# Mutations in a nanobody against a Gallaecimonas STAS domain protein

The target is a STAS domain-containing protein from Gallaecimonas, possibly a single domain of it. Its site combines helices, rich in leucine, with loops bearing charged residues.

Target sequence: MSLDIRWQSPELQLAGTLDRNTVPGLWQRRASFVGLKTLAVNGLDKVDTAGLAVLLDLCERYPEVRVTGASERLKKLAELGDLEDILPIEHS

Starting nanobody (VHH): QVQLQESGGGLVQAGDSLRLSCAASGRTSDIQAMGWFRQAPGKEREFVAGIYLFFNKTHYADFVKGRFTISRDNVKNTVYLQMNSLKPEDTAVYYCAADTELRDSLPESYFDYWGQGTQVTVSS

In silico complex, binder last:
Amino acid sequence: MSLDIRWQSPELQLAGTLDRNTVPGLWQRRASFVGLKTLAVNGLDKVDTAGLAVLLDLCERYPEVRVTGASERLKKLAELGDLEDILPIEHS
Amino acid sequence: QVQLQESGGGLVQAGDSLRLSCAASGRTSDIQAMGWFRQAPGKEREFVAGIYLFFNKTHYADFVKGRFTISRDNVKNTVYLQMNSLKPEDTAVYYCAADTELRDSLPESYFDYWGQGTQVTVSS
Repeated sequence: MSLDIRWQSPELQLAGTLDRNTVPGLWQRRASFVGLKTLAVNGLDKVDTAGLAVLLDLCERYPEVRVTGASERLKKLAELGDLEDILPIEHS
Repeated sequence: QVQLQESGGGLVQAGDSLRLSCAASGRTSDIQAMGWFRQAPGKEREFVAGIYLFFNKTHYADFVKGRFTISRDNVKNTVYLQMNSLKPEDTAVYYCAADTELRDSLPESYFDYWGQGTQVTVSS
């Protein structure tokens, strides 16, 4: 039930659980990722609605960002919510 | 804990309309999706319609063919199933169900909470 946040500019790596309990820690730092280009989410095991909201906020705040390592579940959630334009998932 | 209460079932004639209601109570803020399922005598329970609350997106079983509409009242924590052009084959117990996880689909096994069911009987 934890979130690991690793910022190595220009890459932000997220691992573990991104939910209403862990989002506050990431949210407080949301403006600190100056130059963010890659949001690596391959380590995320769980994302709830609060987690999805903070991912969308980061993508809006850092418009050059690409989301890498998205799970099939995250891709389906993005499709279900018509989020492809605002959650820029890089497909492999 | 979430509690679900269906209402609105009854006996109607083929071609009639009926509106089912499902009121949710308890930890309703945890609910991420709601759905309607039905079970006719001797058959397995089957999906009818569902709504993803976060995305405000609806999904319908193929047999619905535009005859049924799922909707919600955001204030009352209630979902509805408007059933039009009812046929005898729609006769079943209709169950309301809720899923408290953010999911990408609506299979029966994802729904943790169920109402008691309401009988709908359509005579020819």

All structures and binding outcomes here come from computed predictions of the interface, not from measurement. Numbering is sequential along each chain and follows no antibody scheme. Residues belong to the nanobody unless identified as the target's. Each candidate is made from, and compared with, the best design so far, called the baseline.

## CDR2 and CDR3 at the target's leucines

The first candidate, Y52H with E101Q and L102S, is predicted to bind more weakly than the starting design. In the baseline, Y52 of CDR2 rests on target L80. L102 of CDR3 lies against target D48, T49 and L77 and makes a backbone hydrogen bond to target R73, while E101 has no consistent partner. The candidate cannot be placed reliably, but replacing leucine with small, polar serine plausibly costs hydrophobic packing.

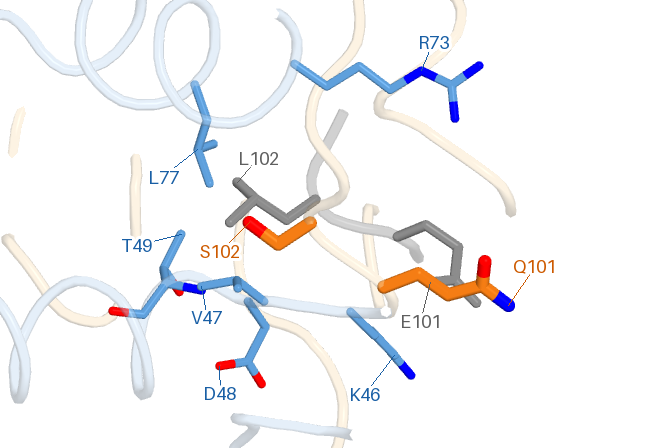
L102S and E101Q near target K46, D48, T49, R73 and L77, with old side chains gray, new ones orange and target residues blue. Only one of the repeated predictions is pictured each time, with dashes for its possible hydrogen bonds; the text goes by what most predictions agree on, which may be fewer bonds.

Combining L53W in CDR2 with D99E and D104E in CDR3 also weakens predicted binding. Of the original residues, only D104 steadily touches the target, at K76. Each mutation enlarges a side chain, but with no dependable model of the complex, the cause remains unclear.

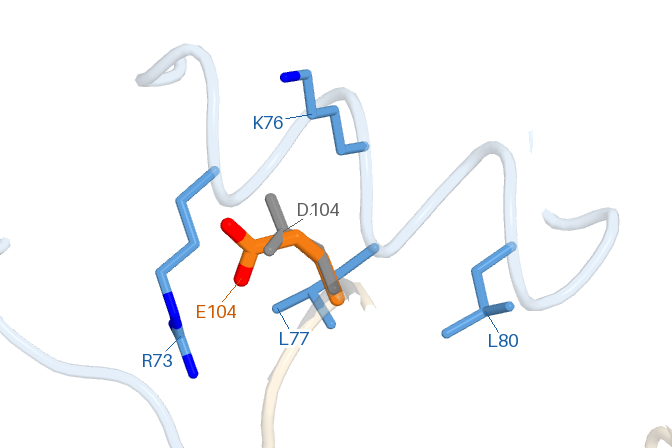
D104E beside target R73, K76, L77 and L80.

With F55K and L102Q, the nanobody is predicted to bind more weakly. F55 in CDR2 ordinarily covers target L52, L77, L80 and G81, a nonpolar patch adjoining the one under L102. The new contacts are uncertain, though burying either a charged lysine or a polar glutamine there is likely to be unfavorable.

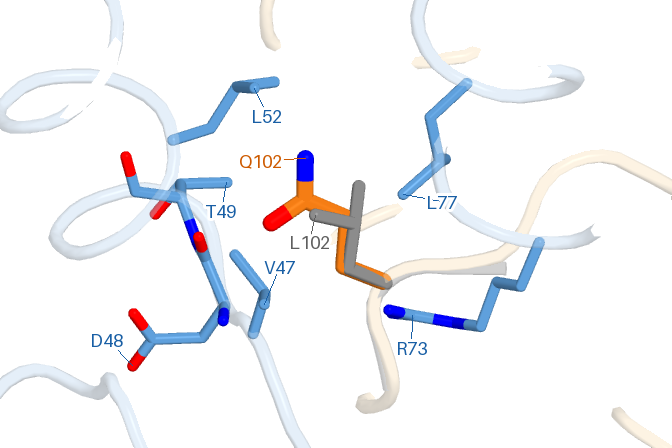
L102Q overlaid on the baseline pose, near target D48, T49, L52, R73 and L77.

Weaker binding is likewise predicted for F54I with L102P. The baseline's F54 ring, in CDR2, meets target T49 and L52. Isoleucine offers less surface, and proline restricts the backbone and lacks an amide hydrogen. Either could disturb the fit, although the candidate's placement is unresolved.

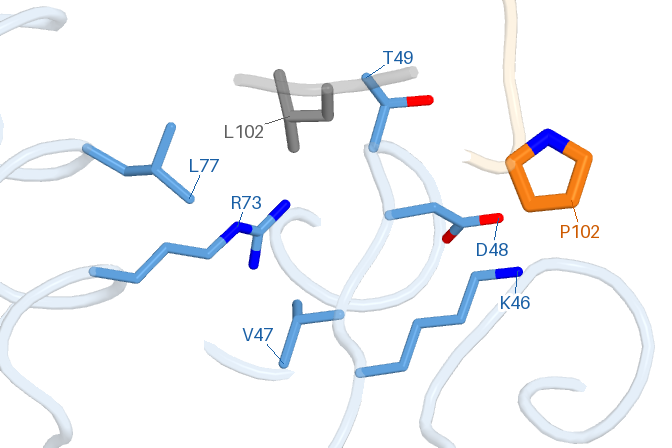
L102P overlaid on the baseline pose, near target D48, T49, R73 and L77.

## CDR1, CDR2 and the neighboring target loops

The candidate carrying Q32D and Y52W is predicted to bind more tightly and becomes the baseline. Position 32 in CDR1 only grazes target T49 before and after. W52 keeps tyrosine's contact with target L80, and the unchanged F54 now reaches target A53. The broader indole ring may cover the leucine better, but its effect cannot be separated from that of Q32D.

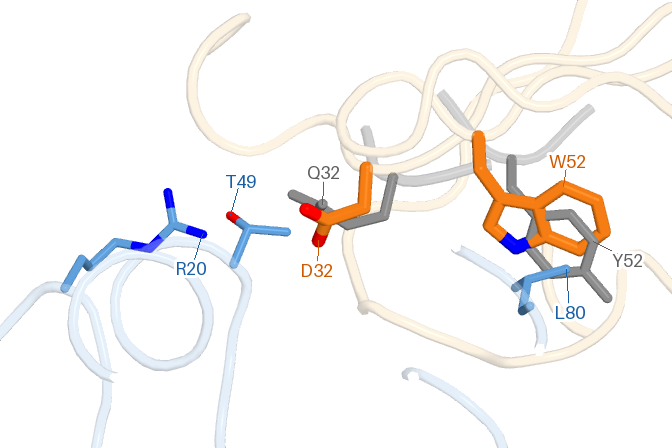
Y52W and Q32D with target R20, T49 and L80.

K57R with R103Q is predicted to bind much more weakly. In the baseline, K57 of CDR2 forms a salt bridge with target D82, and R103 of CDR3 brushes target L77 and L80. Arginine preserves the charge at 57 and the contacts at 103 are marginal, so neither readily explains the loss, and no trustworthy pose emerges.

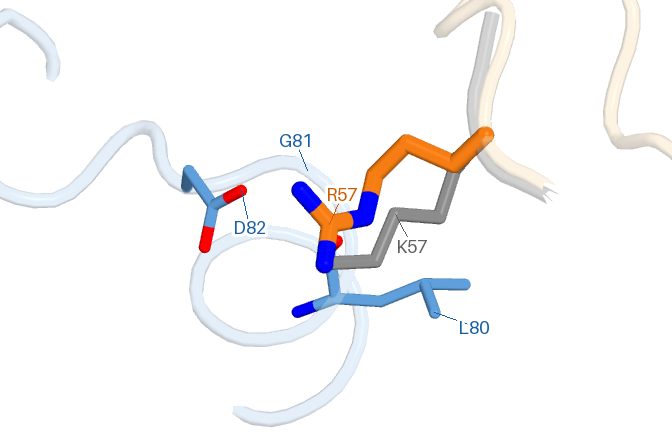
K57R overlaid on the baseline pose, beside target L80, G81 and D82.

Predicted binding also falls sharply with K57H and L102Q. Histidine is shorter than lysine and mostly neutral, making it a poorer partner for target D82, while glutamine would bring a polar amide toward target L77. The new geometry is uncertain. L102Q has now appeared in two unfavorable candidates, though never alone.

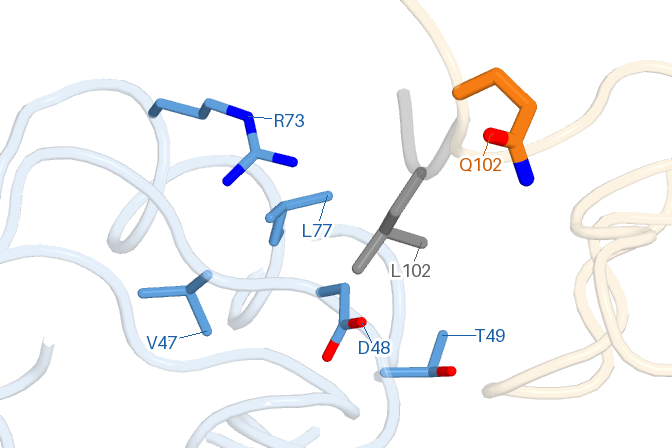
L102Q superimposed on the baseline pose, with target V47, D48, T49, R73 and L77.

D32E and F54W give a nanobody predicted to bind more tightly, and both are carried forward. Where aspartate hardly reached target T49, the longer glutamate packs against it and hydrogen bonds to it. E32 also forms a salt bridge with target R20, although it approaches the like charge of target D48. W54 retains target T49 and L52 but not A53. Elsewhere, L102 gains target L52 and F55 loses target L77. The added polar contacts and the larger ring could each contribute.

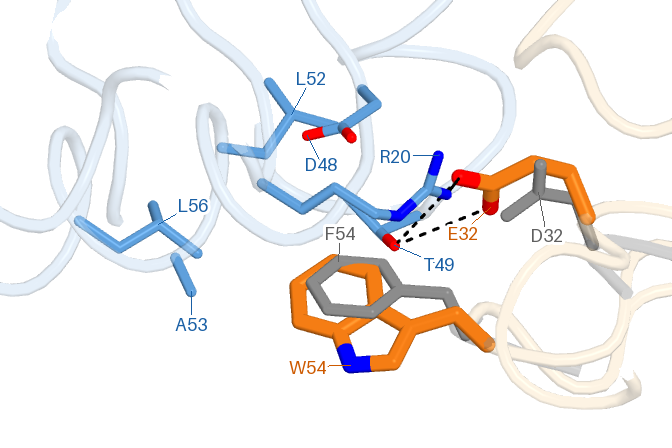
F54W and D32E with target R20, D48, T49, L52 and A53.

## CDR3 along the target helix

The pair D104I and D112N, both in CDR3, is predicted to bind far more weakly. Baseline D104 lies against target K76, whereas D112 makes no lasting contact. The mutations remove two negative charges, but the candidate has no well-defined placement, and the old contacts do not establish a cause.

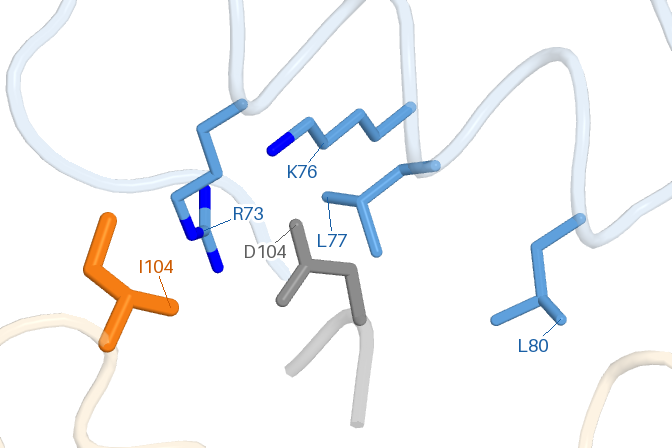
D104I overlaid on the baseline pose, beside target R73, K76, L77 and L80.

Tighter binding is predicted for R103N with P107A, and this candidate becomes the baseline. N103 skims target L77 and L80, as arginine did, and now also target R73. Position 107 has no steady contact in either form, while W54 picks up target A53. An indirect effect on the shape of CDR3 is possible, since the direct contacts explain little.

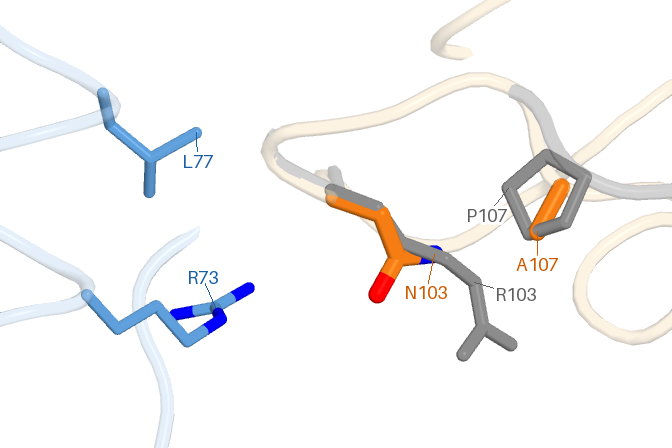
R103N and P107A with target R73 and L77.

## The hydrophobic center

With W52L and W54L, the nanobody is predicted to bind much more weakly. In the baseline, W52 covers target L80, and W54 spans target T49, L52 and A53. The leucines cannot be positioned with confidence. Because they are also nonpolar, the result suggests that size or ring shape matters at one or both positions.

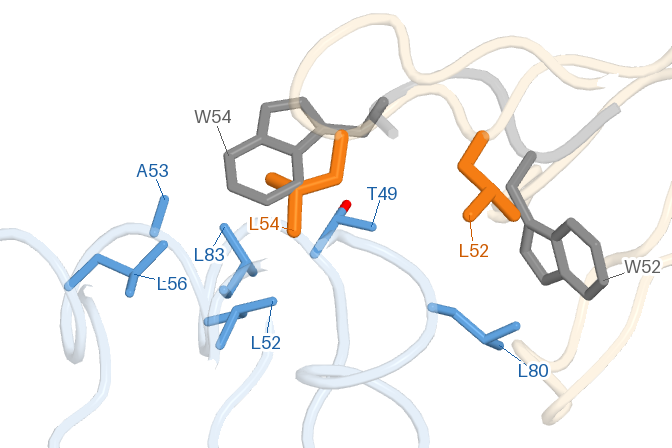
W54L and W52L with target T49, L52, A53 and L80.

A large drop in predicted binding also follows W54L with L102F. Baseline L102 fits among target D48, T49, L52 and L77, next to the surface under W54. Phenylalanine may crowd that space, or L54 may leave its own patch poorly covered. No reliable pose distinguishes these explanations, and W54L is shared with the preceding candidate.

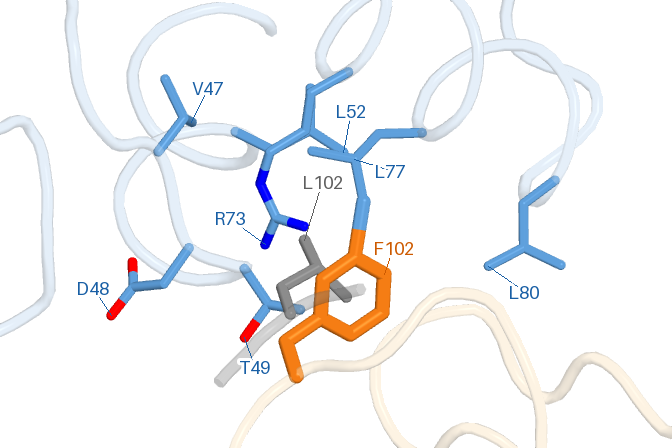
L102F among target D48, T49, L52, R73 and L77.

## The charged rim

The candidate combining D104I, S105T and D112N is predicted to bind more tightly, and all three mutations are kept. D104 touches target K76 and L77 in this baseline, and I104 extends that packing to target R73. Isoleucine may suit the leucine and the aliphatic stems of the two basic residues. Positions 105 and 112 have no stable contacts before or after.

D104I and D112N were strongly disfavored earlier, so their effect appears to depend on the surrounding loop. The difference could lie in S105T, in the inherited R103N and P107A, or in their combination.

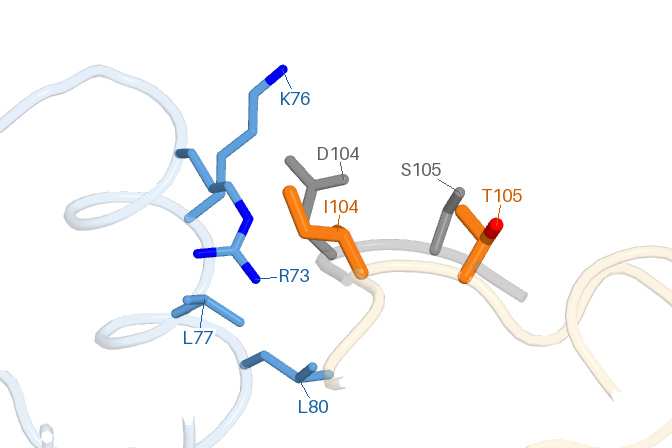
D104I and S105T with target R73, K76, L77 and L80.

K57R with E101D leaves predicted binding essentially unchanged, so the baseline stands. R57 preserves the salt bridge with target D82 and adds a hydrogen bond to the backbone of target L80. E101 by now pairs with target K46, and D101 does the same. Charge may matter more than exact length here, which also cautions against blaming K57R alone for its earlier result with R103Q.

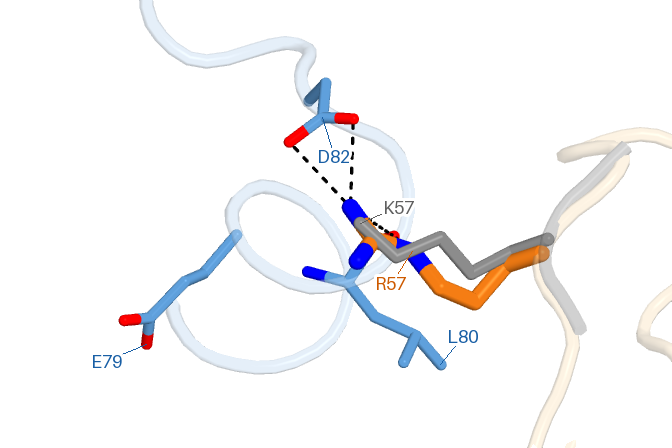
K57R near target E79, L80 and D82.

E32A and E101S together yield a candidate predicted to bind far more weakly. Baseline E32 packs against target T49 and hydrogen bonds to it, including to its backbone, while E101 pairs with target K46. Alanine cannot make side-chain hydrogen bonds, and serine cannot form a salt bridge. Although the new pose is uncertain, these losses probably outweigh any relief of repulsion from target D48.

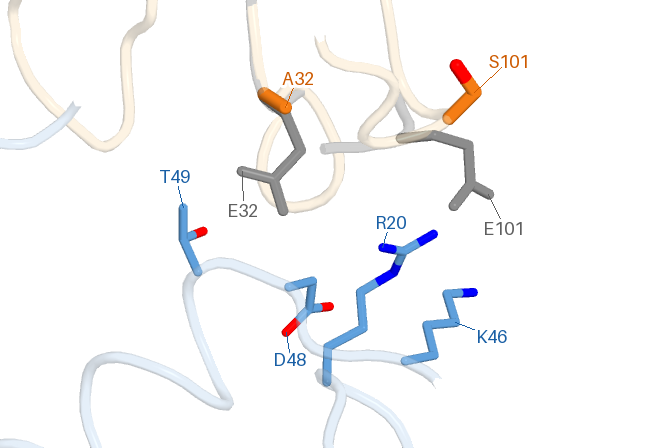
E32A and E101S overlaid on the baseline pose, with target R20, K46, D48 and T49.

## The CDR2 aromatic rings

Restoring the original rings with W52Y and W54F is predicted to weaken binding greatly, and the baseline is retained. Y52 still meets target L80, and F54 keeps target T49 and A53 but loses L52. Since both replacements are aromatic, tryptophan's larger surface seems to matter at one or both positions.

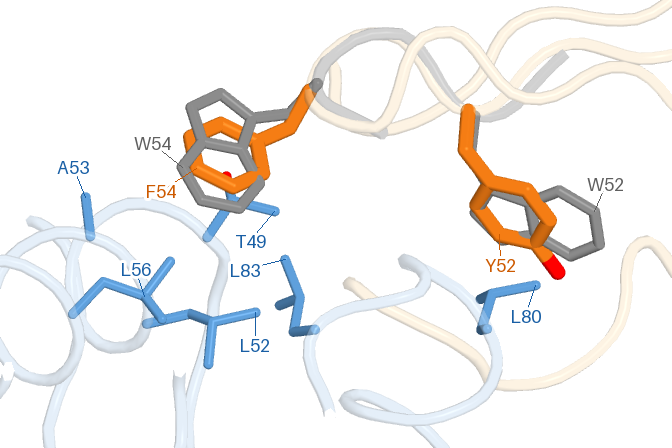
W54F and W52Y with target T49, L52, A53 and L80.

## The whole interface

The best design carries Q32E, Y52W, F54W, R103N, D104I, S105T, P107A and D112N. It is predicted to bind far more tightly than the starting nanobody, and its interface is modelled with confidence.

Final sequence: QVQLQESGGGLVQAGDSLRLSCAASGRTSDIEAMGWFRQAPGKEREFVAGIWLWFNKTHYADFVKGRFTISRDNVKNTVYLQMNSLKPEDTAVYYCAADTELNITLAESYFNYWGQGTQVTVSS

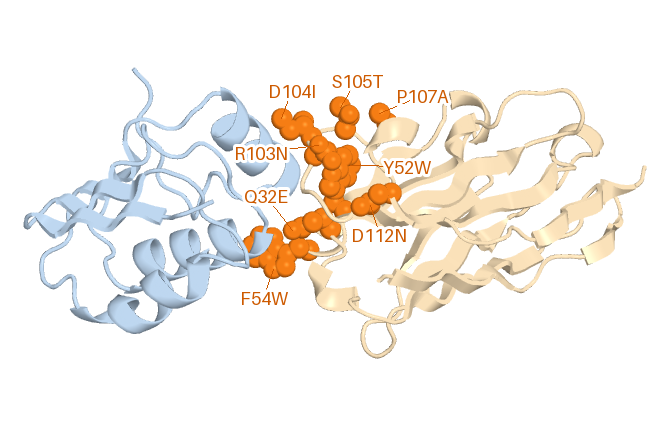
The final complex, with the target pale blue, the nanobody pale orange and side chains that differ from the start as orange spheres.

The predictions favor a broad hydrophobic center: W52 on target L80, W54 across target T49, L52 and A53, and F55 over target L52, L80 and G81. In CDR3 they favor aliphatic side chains, with L102 against target D48, T49 and L77 and, given a suitable surrounding loop, I104 along target R73, K76 and L77.

Around this center, they favor E32 hydrogen bonding to target T49, together with complementary charges: a basic residue at 57 for target D82, an acidic one at 101 for target K46, and D30, which is the partner of target R20 in the final model. They argue against shrinking both tryptophans, placing polar residues at 55 or 102, otherwise replacing L102, and removing both acids at 32 and 101. Because every candidate carries several mutations, these preferences are better supported as combinations than as single substitutions.